# Mutating a nanobody at its interface with PqqD

The starting design was a 114-residue nanobody modelled against bacterial coenzyme PQQ synthesis protein D (PqqD), sitting mainly on its CDR2.

Target: MKLKEGILRHHDRNDEYIGVTTGDLAETFNGMIRYNTTTHFILEKLQADTTKEELITSLCQEYDVTPTEASADLTPLLQELTTLGLLEK

Starting nanobody: QVQLVESGGGLVQAGGSLRLSCAASGSDDSNYRAGWYRQAPGKQRELVAAIMRKVFMIYADSVKGRFTLSRDNAKNTVYLQMNSLKPEDTAVYYCNVGPKPSYWGQGTQVTVSS

Predicted complex (target, then binder):
């Protein structure tokens, strides 16, 4: 799985990030996402083709979390990105 | 079972503000997404804004910068603050909690006159 091309991402001042869809991707979802630093870490990993298991491993290495805690946060995010049409399988 | 009670709709002049409320009862933690959709006459229902666990928010391009979604966990209530309202914001607004299962409110009318 990999994040589709065409999201402009910007760091806002309050440890928040903004992503805006552009180009052809805006025909799939035309809008904005606002998200935290942990989600930004995940979206940066999704710049290359990866797996849910690799993302869980990366979260556990970067943060003080268990695989179960990482999976519980990751699963809803991946599902929402899929629903918005922002994720390549 | 989750029951949703929507309020805060009404008639307002262009440039005005409204605050929609969606109070949920019987919700559980497996329903991590809450949000607002709207449907204008002759159009399909569209996403306005959604929030997942207070850490990921989604806004349609047409409302970014004008609408703000927030959640009060103590009251189990989701709010949509709508500022700088335009006639094109006129629609029935539906609260949604989900995704599995997906629950919908009855809808509240928002009418913005010029």
């Amino acid at each position: 799985m990999k994040l589709k091309e065409g999201i402009l991402r910007h760091h806002d001042r309050n440890d928040e990030y903004i992503g805006v869809t552009t180009g052809d991707l805006a025909e799939t979802f035309n809008g904005m996402i606002r998200y935290n630093t942990t989600t930004h870490f995940i979206l940066e990993k999704l710049q290359a083709d990866t797996t849910k298991e690799e993302l869980i491993t990366s979260l556990c290495q970067e943060y003080d979390v268990t695989p179960t805690e990482a999976s519980a946060d990751l699963t809803p995010l991946l599902q929402e990105l899929t629903t918005l049409g922002l994720l390549e399988k | 079972q989750v029951q949703l009670v929507e309020s805060g709709g009404g008639l307002v002049q262009a440039g005005g503000s409204l605050r929609l409320s969606c109070a949920a009862s019987g919700s559980d933690d497996s329903n991590y997404r809450a949000g607002w959709y709207r449907q204008a006459p002759g159009k399909q229902r569209e996403l306005v804004a959604a929030i997942m666990r207070k850490v990921f928010m989604i806004y349609a391009d047409s409302v970014k910068g004008r609408f703000t979604l927030s959640r009060d966990n103590a009251k189990n209530t989701v709010y949509l603050q709508m500022n700088s309202l335009k006639p094109e914001d006129t629609a029935v607004y539906y609260c949604n909690v989900g995704p599995k299962p997906s629950y919908w409110g009855q809808g509240t009318q928002v009418t913005v006159s010029s």

Numbering runs sequentially along each chain, without an antibody numbering scheme. All structures and binding effects here came from computational prediction, not from bench experiments.

The nanobody's M57, Y59 and framework D61 made backbone-to-backbone hydrogen bonds with the target's R34, M32 and N30, following the edge of a strand into a loop. Binder F56 and I58 lay against a largely hydrophobic patch, while Y32, R33 and M52 met the target helix carrying P76, Q79 and E80. Each step mutated the template, meaning the best design up to that point.

## CDR2 between the helix and the strand

Step 1, M52Y, was predicted to weaken binding greatly. The binder's methionine had rested on target P76 and E80, and with tyrosine there was no reliable pose. A rigid aromatic ring may be too bulky for a spot so close to the helix.

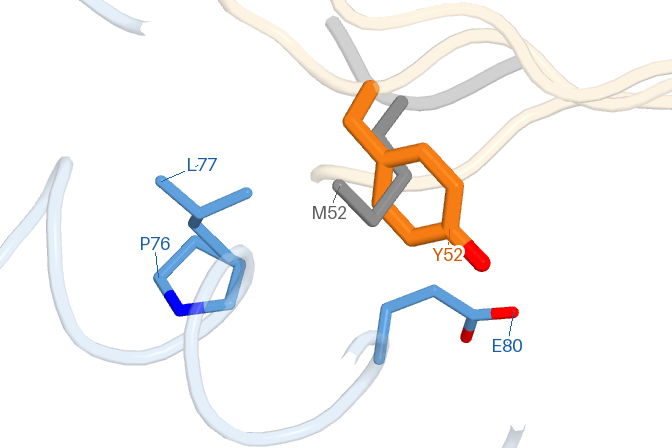
M52Y beside target P76, L77 and E80, with the old side chain in gray, the new one in orange and target residues in blue. Throughout, dashed lines are the polar contacts of just the one model drawn; some don't hold up in repeat predictions, and the text doesn't count them.

In step 2, F56I+I58F, predicted affinity was much lower. Binder F56 had packed against target I33, Y35, T39 and L77, and I58 against F29, E80 and L84. Swapping the ring and the branched chain preserved hydrophobicity, yet the complex could not be placed with confidence. Shape probably matters here, though neither mutation can be blamed individually.

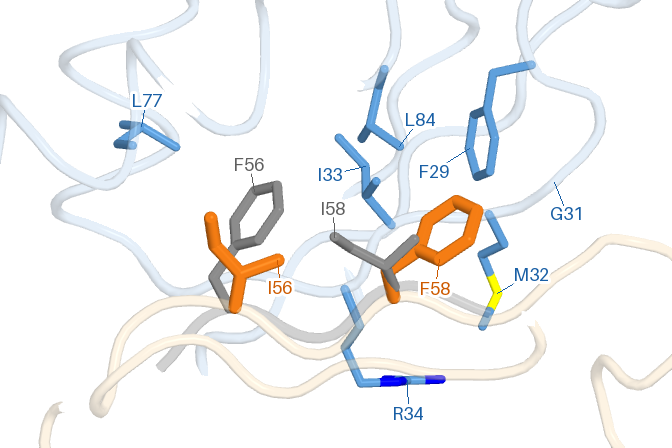
F56I+I58F laid onto the template's pose, among target F29, I33, L77 and L84.

Step 3 made M57L alone, and predicted affinity fell sharply. Binder M57 had hydrogen-bonded to target R34 through its backbone, which leucine could equally do. The contacts do not explain why this mild change left the pose uncertain.

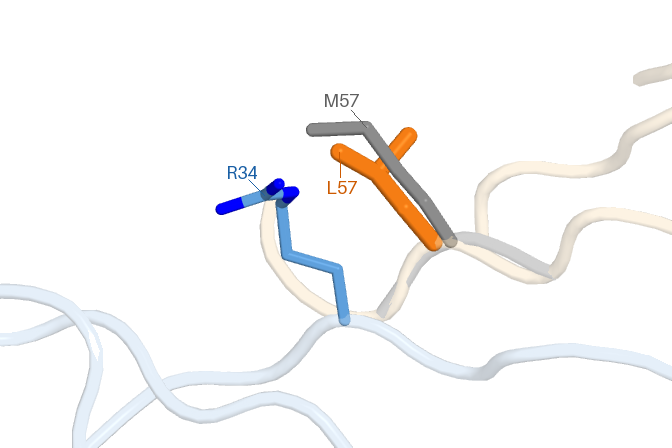
M57L next to target R34.

I58F+Y59V, in step 4, was also predicted to weaken binding severely, and gave no dependable pose. Binder Y59 had both paired with the backbone of target M32 and packed against that residue. Valine offers less surface for this, and phenylalanine may have crowded the site of I58 near target F29 and L84. Both variants containing I58F had fared badly, but each had a second mutation.

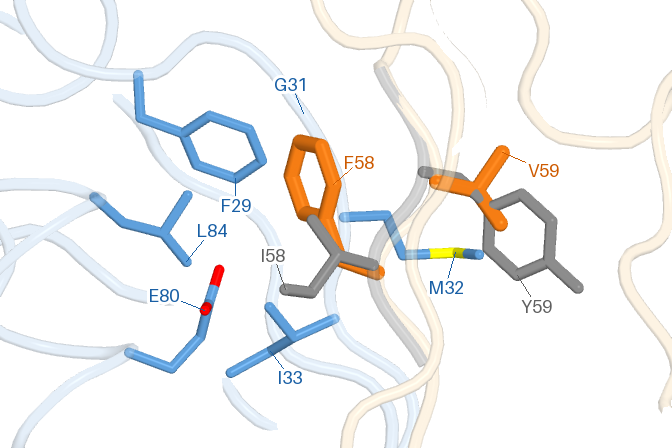
I58F+Y59V superimposed on the template's pose, near target F29, M32, E80 and L84.

## The helix around P76 and E80

Step 5 combined Y32W+P99N and gave a lower predicted affinity. Binder Y32 in CDR1 had lain on target P76 and hydrogen-bonded to Q79, while P99 in CDR3 had no steady contact. The variant's placement was uncertain. Tryptophan lacks tyrosine's hydroxyl and may have lost the bond, but removing a proline could also have loosened CDR3.

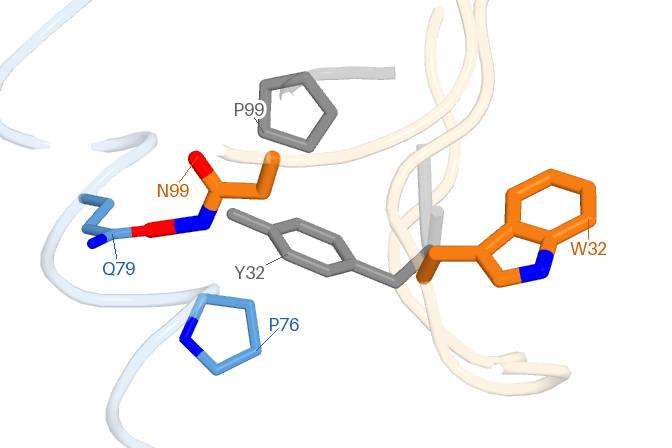
Y32W+P99N, with target P76 and Q79.

With R33H+M52Y in step 6, predicted affinity was far lower. Binder R33 had formed a salt bridge with target E80, which a shorter, mostly neutral histidine would struggle to replace. No convincing pose emerged, but M52Y had done that on its own, so the cost of R33H remained unknown.

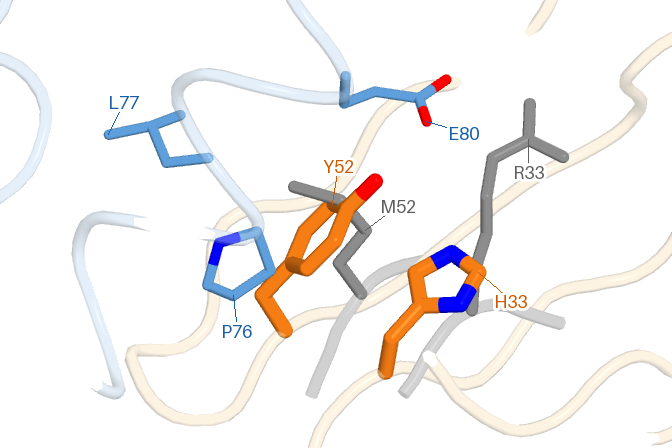
R33H+M52Y against target P76, L77 and E80.

## The CDR2 turn and its neighbours

Step 7, F56L+P99D, left predicted affinity about the same. Binder L56 kept target I33 and Y35 and reached E80, but gave up T39 and L77. Its neighbours appeared to compensate: K54 and V55 made hydrogen bonds involving backbone to target N36 and T39, respectively, and V55 packed on L77. D99 only grazed target Q79. A smaller hydrophobic residue thus seemed tolerable at 56, but the starting design remained the template.

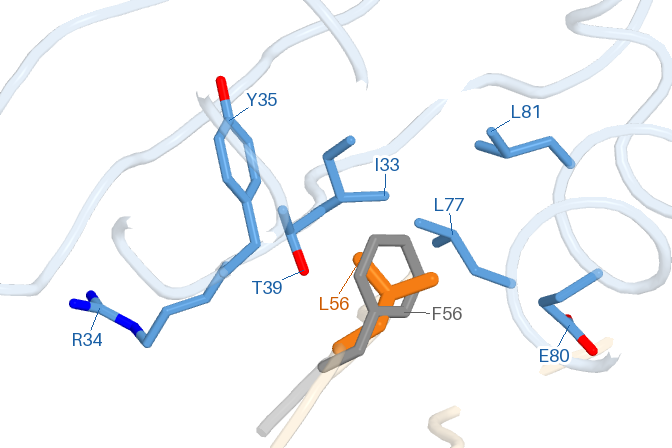
F56L among target I33, Y35, T39, L77 and E80.

In step 8, V55T was predicted to strengthen binding greatly. The binder's valine had only brushed target R34, Y35 and N36, whereas threonine hydrogen-bonded to N36. Binder R53 also settled against target P76. Threonine is nearly the same shape as valine, with a hydroxyl replacing one methyl, so it probably supplied a partner for the asparagine without demanding extra room. This variant became the template.

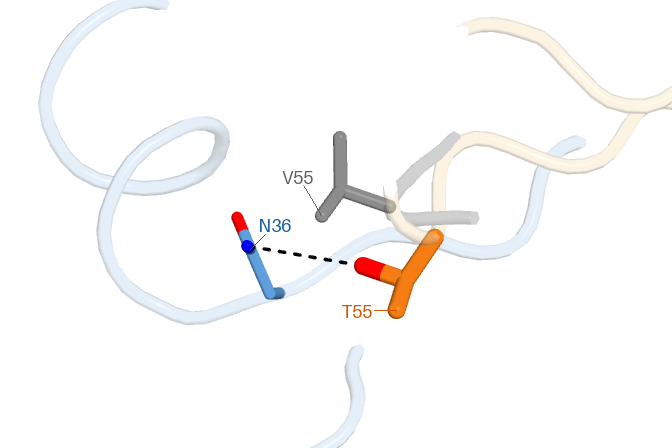
V55T beside target N36.

Step 9 tried R33Y+M57L, and predicted affinity dropped steeply. In the new template, binder R33 packed on target E80 as well as forming the salt bridge, and M57 packed on R34 alongside its backbone bond. The variant had no trustworthy pose. Loss of the charge pair is a plausible cause, although M57L had already fared poorly alone.

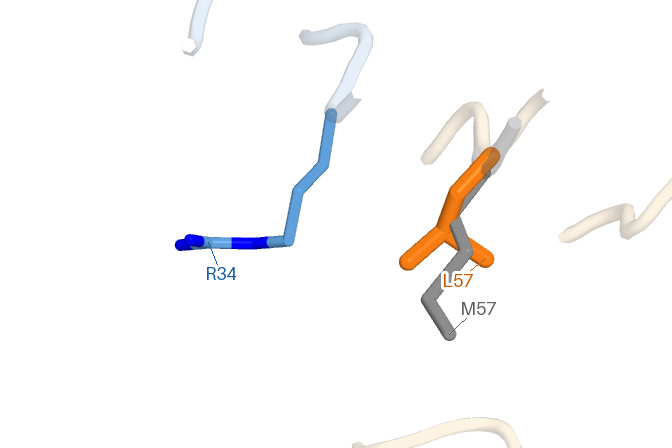
M57L overlaid on the template's pose at target R34.

Predicted affinity was higher after step 10, M52V+K54F. Binder V52 still touched target P76 and E80 but no longer L77, which methionine had reached in the template, and F56 gained packing on E80. Neither lysine nor phenylalanine at 54 had a steady target contact. A compact residue at 52 may let CDR2 sit closer, consistent with the poor showing of tyrosine, but K54F could have contributed through the loop's conformation. Both mutations were carried forward.

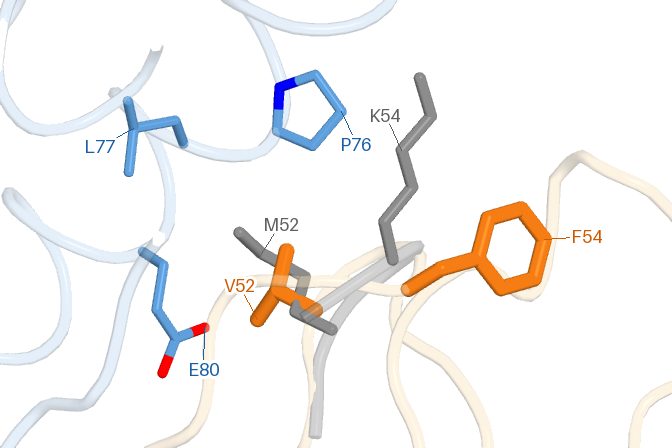
M52V+K54F, with target P76, L77 and E80.

Step 11, R53S+M57L, was predicted to strengthen binding further. Binder R53 had packed on target P76 and formed a salt bridge with D73, while serine merely skimmed P76. L57 kept methionine's backbone bond and packing with target R34. These contacts do not account for the gain. Since M57L had been very unfavorable in the starting design, its effect apparently depended on the surrounding sequence, or R53S outweighed it. The pair joined the template.

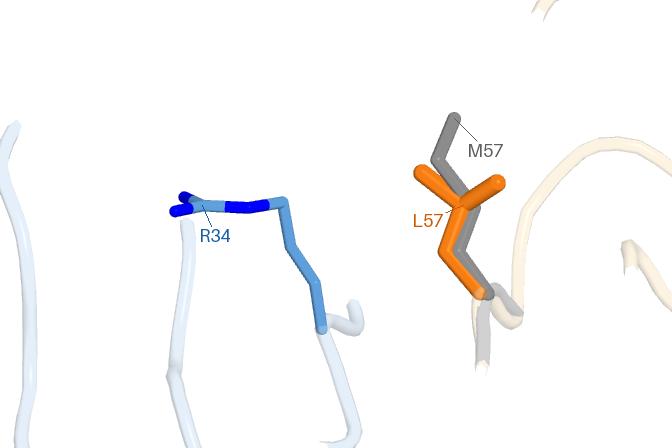
M57L alongside target R34.

## CDR1 against the helix

Step 12 introduced Y32K+R33Y, and predicted affinity was lower. Binder K32 stayed on target P76 and formed a salt bridge with D73, but lost the hydrogen bond to Q79. Y33 packed on target E80 without arginine's charge pairing. Elsewhere, binder S53 bonded to the backbone of D73, and F56 traded E80 for L81. The new interactions apparently did not repay the loss of those with Q79 and E80.

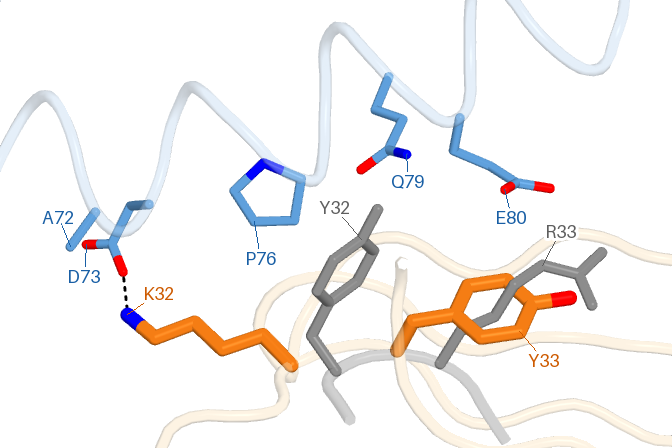
Y32K+R33Y facing target D73, P76, Q79 and E80.

R33Y+K100G, step 13, was predicted to weaken binding by a wide margin, and the pose became unreliable. Binder K100 in CDR3 had no steady target contact, so the missing salt bridge between R33 and target E80 is the more obvious suspect. Glycine could still have made CDR3 too flexible.

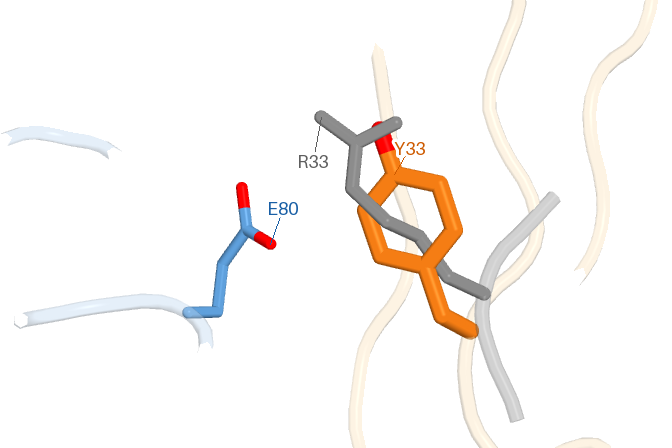
R33Y next to target E80.

For step 14, Y32N+R33L, predicted affinity was again much lower. Asparagine offers little of the surface that binder Y32 laid on target P76, and leucine cannot pair with the charge of E80. With no confident placement, these explanations are inferences. Every variant lacking R33 had fallen behind its template, although none changed that residue alone.

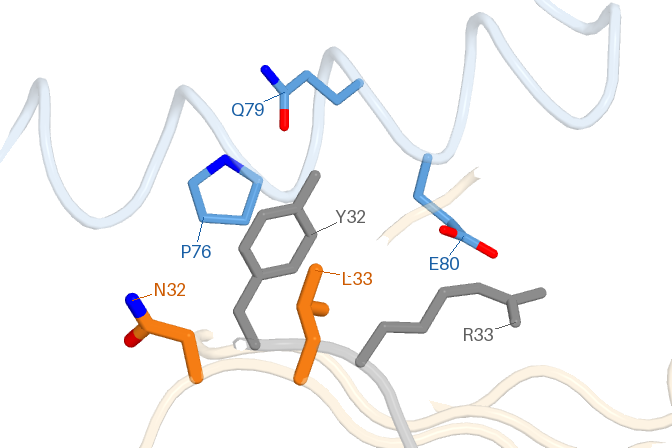
Y32N+R33L near target P76, Q79 and E80.

## The hydrophobic patch and the strand edge

In step 15, F56R+I58R brought a large fall in predicted affinity and no credible pose. The template's F56 and I58 had covered target F29, I33, Y35, L77 and L84. Although both also touched E80, that one acid probably could not offset placing two charged side chains on such a nonpolar surface.

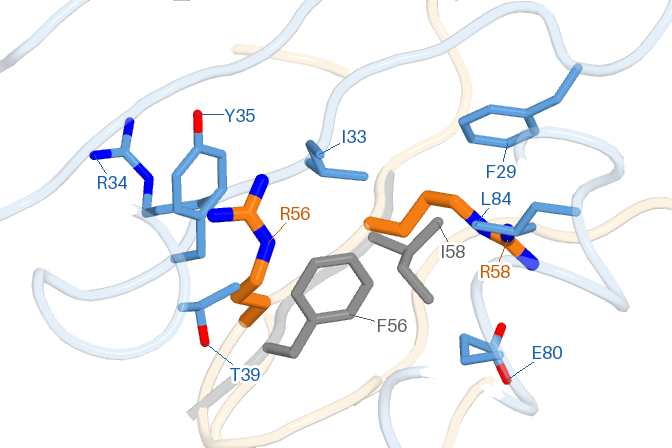
F56R+I58R placed on the template's pose, among target F29, I33, Y35, E80 and L84.

Step 16, Y32F+I58W, was predicted to weaken binding heavily. Phenylalanine removed the hydroxyl available to binder Y32 for bonding with target Q79, and tryptophan put a large ring where I58 had fitted against F29, E80 and L84. Either could explain the uncertain pose, though crowding at 58 would agree with both I58F variants.

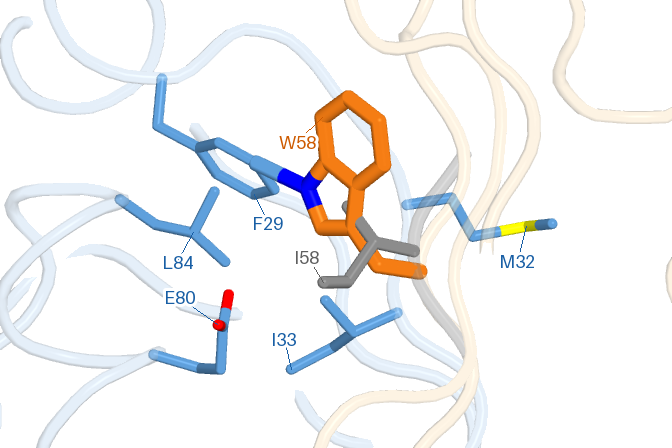
I58W among target F29, M32, I33, E80 and L84.

With L57V+K100R in step 17, predicted affinity was lower. Binder V57 kept the backbone hydrogen bond to target R34 but lost leucine's packing against it, and position 100 still made no steady contact. Valine may be too short to lie along the arginine, though an indirect effect of K100R cannot be excluded.

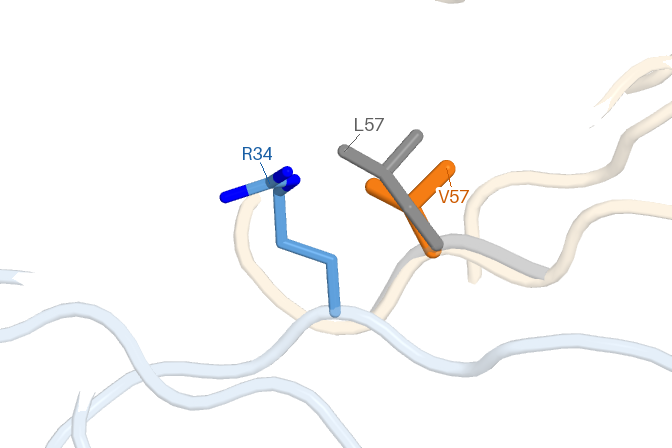
L57V beside target R34.

## The whole interface

The best design was the template from step 11, carrying M52V+R53S+K54F+V55T+M57L, all in CDR2. It had a confidently modelled interface and a much higher predicted affinity than the start.

Final nanobody: QVQLVESGGGLVQAGGSLRLSCAASGSDDSNYRAGWYRQAPGKQRELVAAIVSFTFLIYADSVKGRFTLSRDNAKNTVYLQMNSLKPEDTAVYYCNVGPKPSYWGQGTQVTVSS

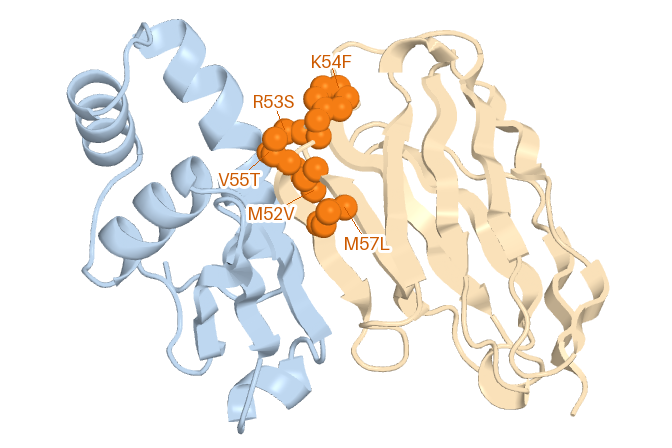
The final complex, with the target in pale blue, the binder in pale orange and side chains that differ from the start as orange spheres.

The predictions favored a binder that paired its backbone with target R34, M32 and N30 through positions 57, 59 and 61, with Y59 and K64 packing on M32. They favored hydrophobic side chains on the adjoining patch: phenylalanine at 56, with leucine apparently tolerated, and isoleucine at 58. Against the helix, the preferred set was Y32 for target P76 and Q79, a positively charged R33 for E80, and a compact V52.

Threonine at 55 gave the only predicted gain traceable to a single mutation, although its bond to target N36 was not among the final model's main contacts. Leucine at 57 packed on target R34, but was favored only in the later template together with S53.

The predictions argued against tyrosine at 52, aromatic rings at 58, arginines on the hydrophobic patch, valine at 57, and giving up Y32 or R33. Apart from M52Y, those warnings came from paired mutations, so they are less certain for any one residue.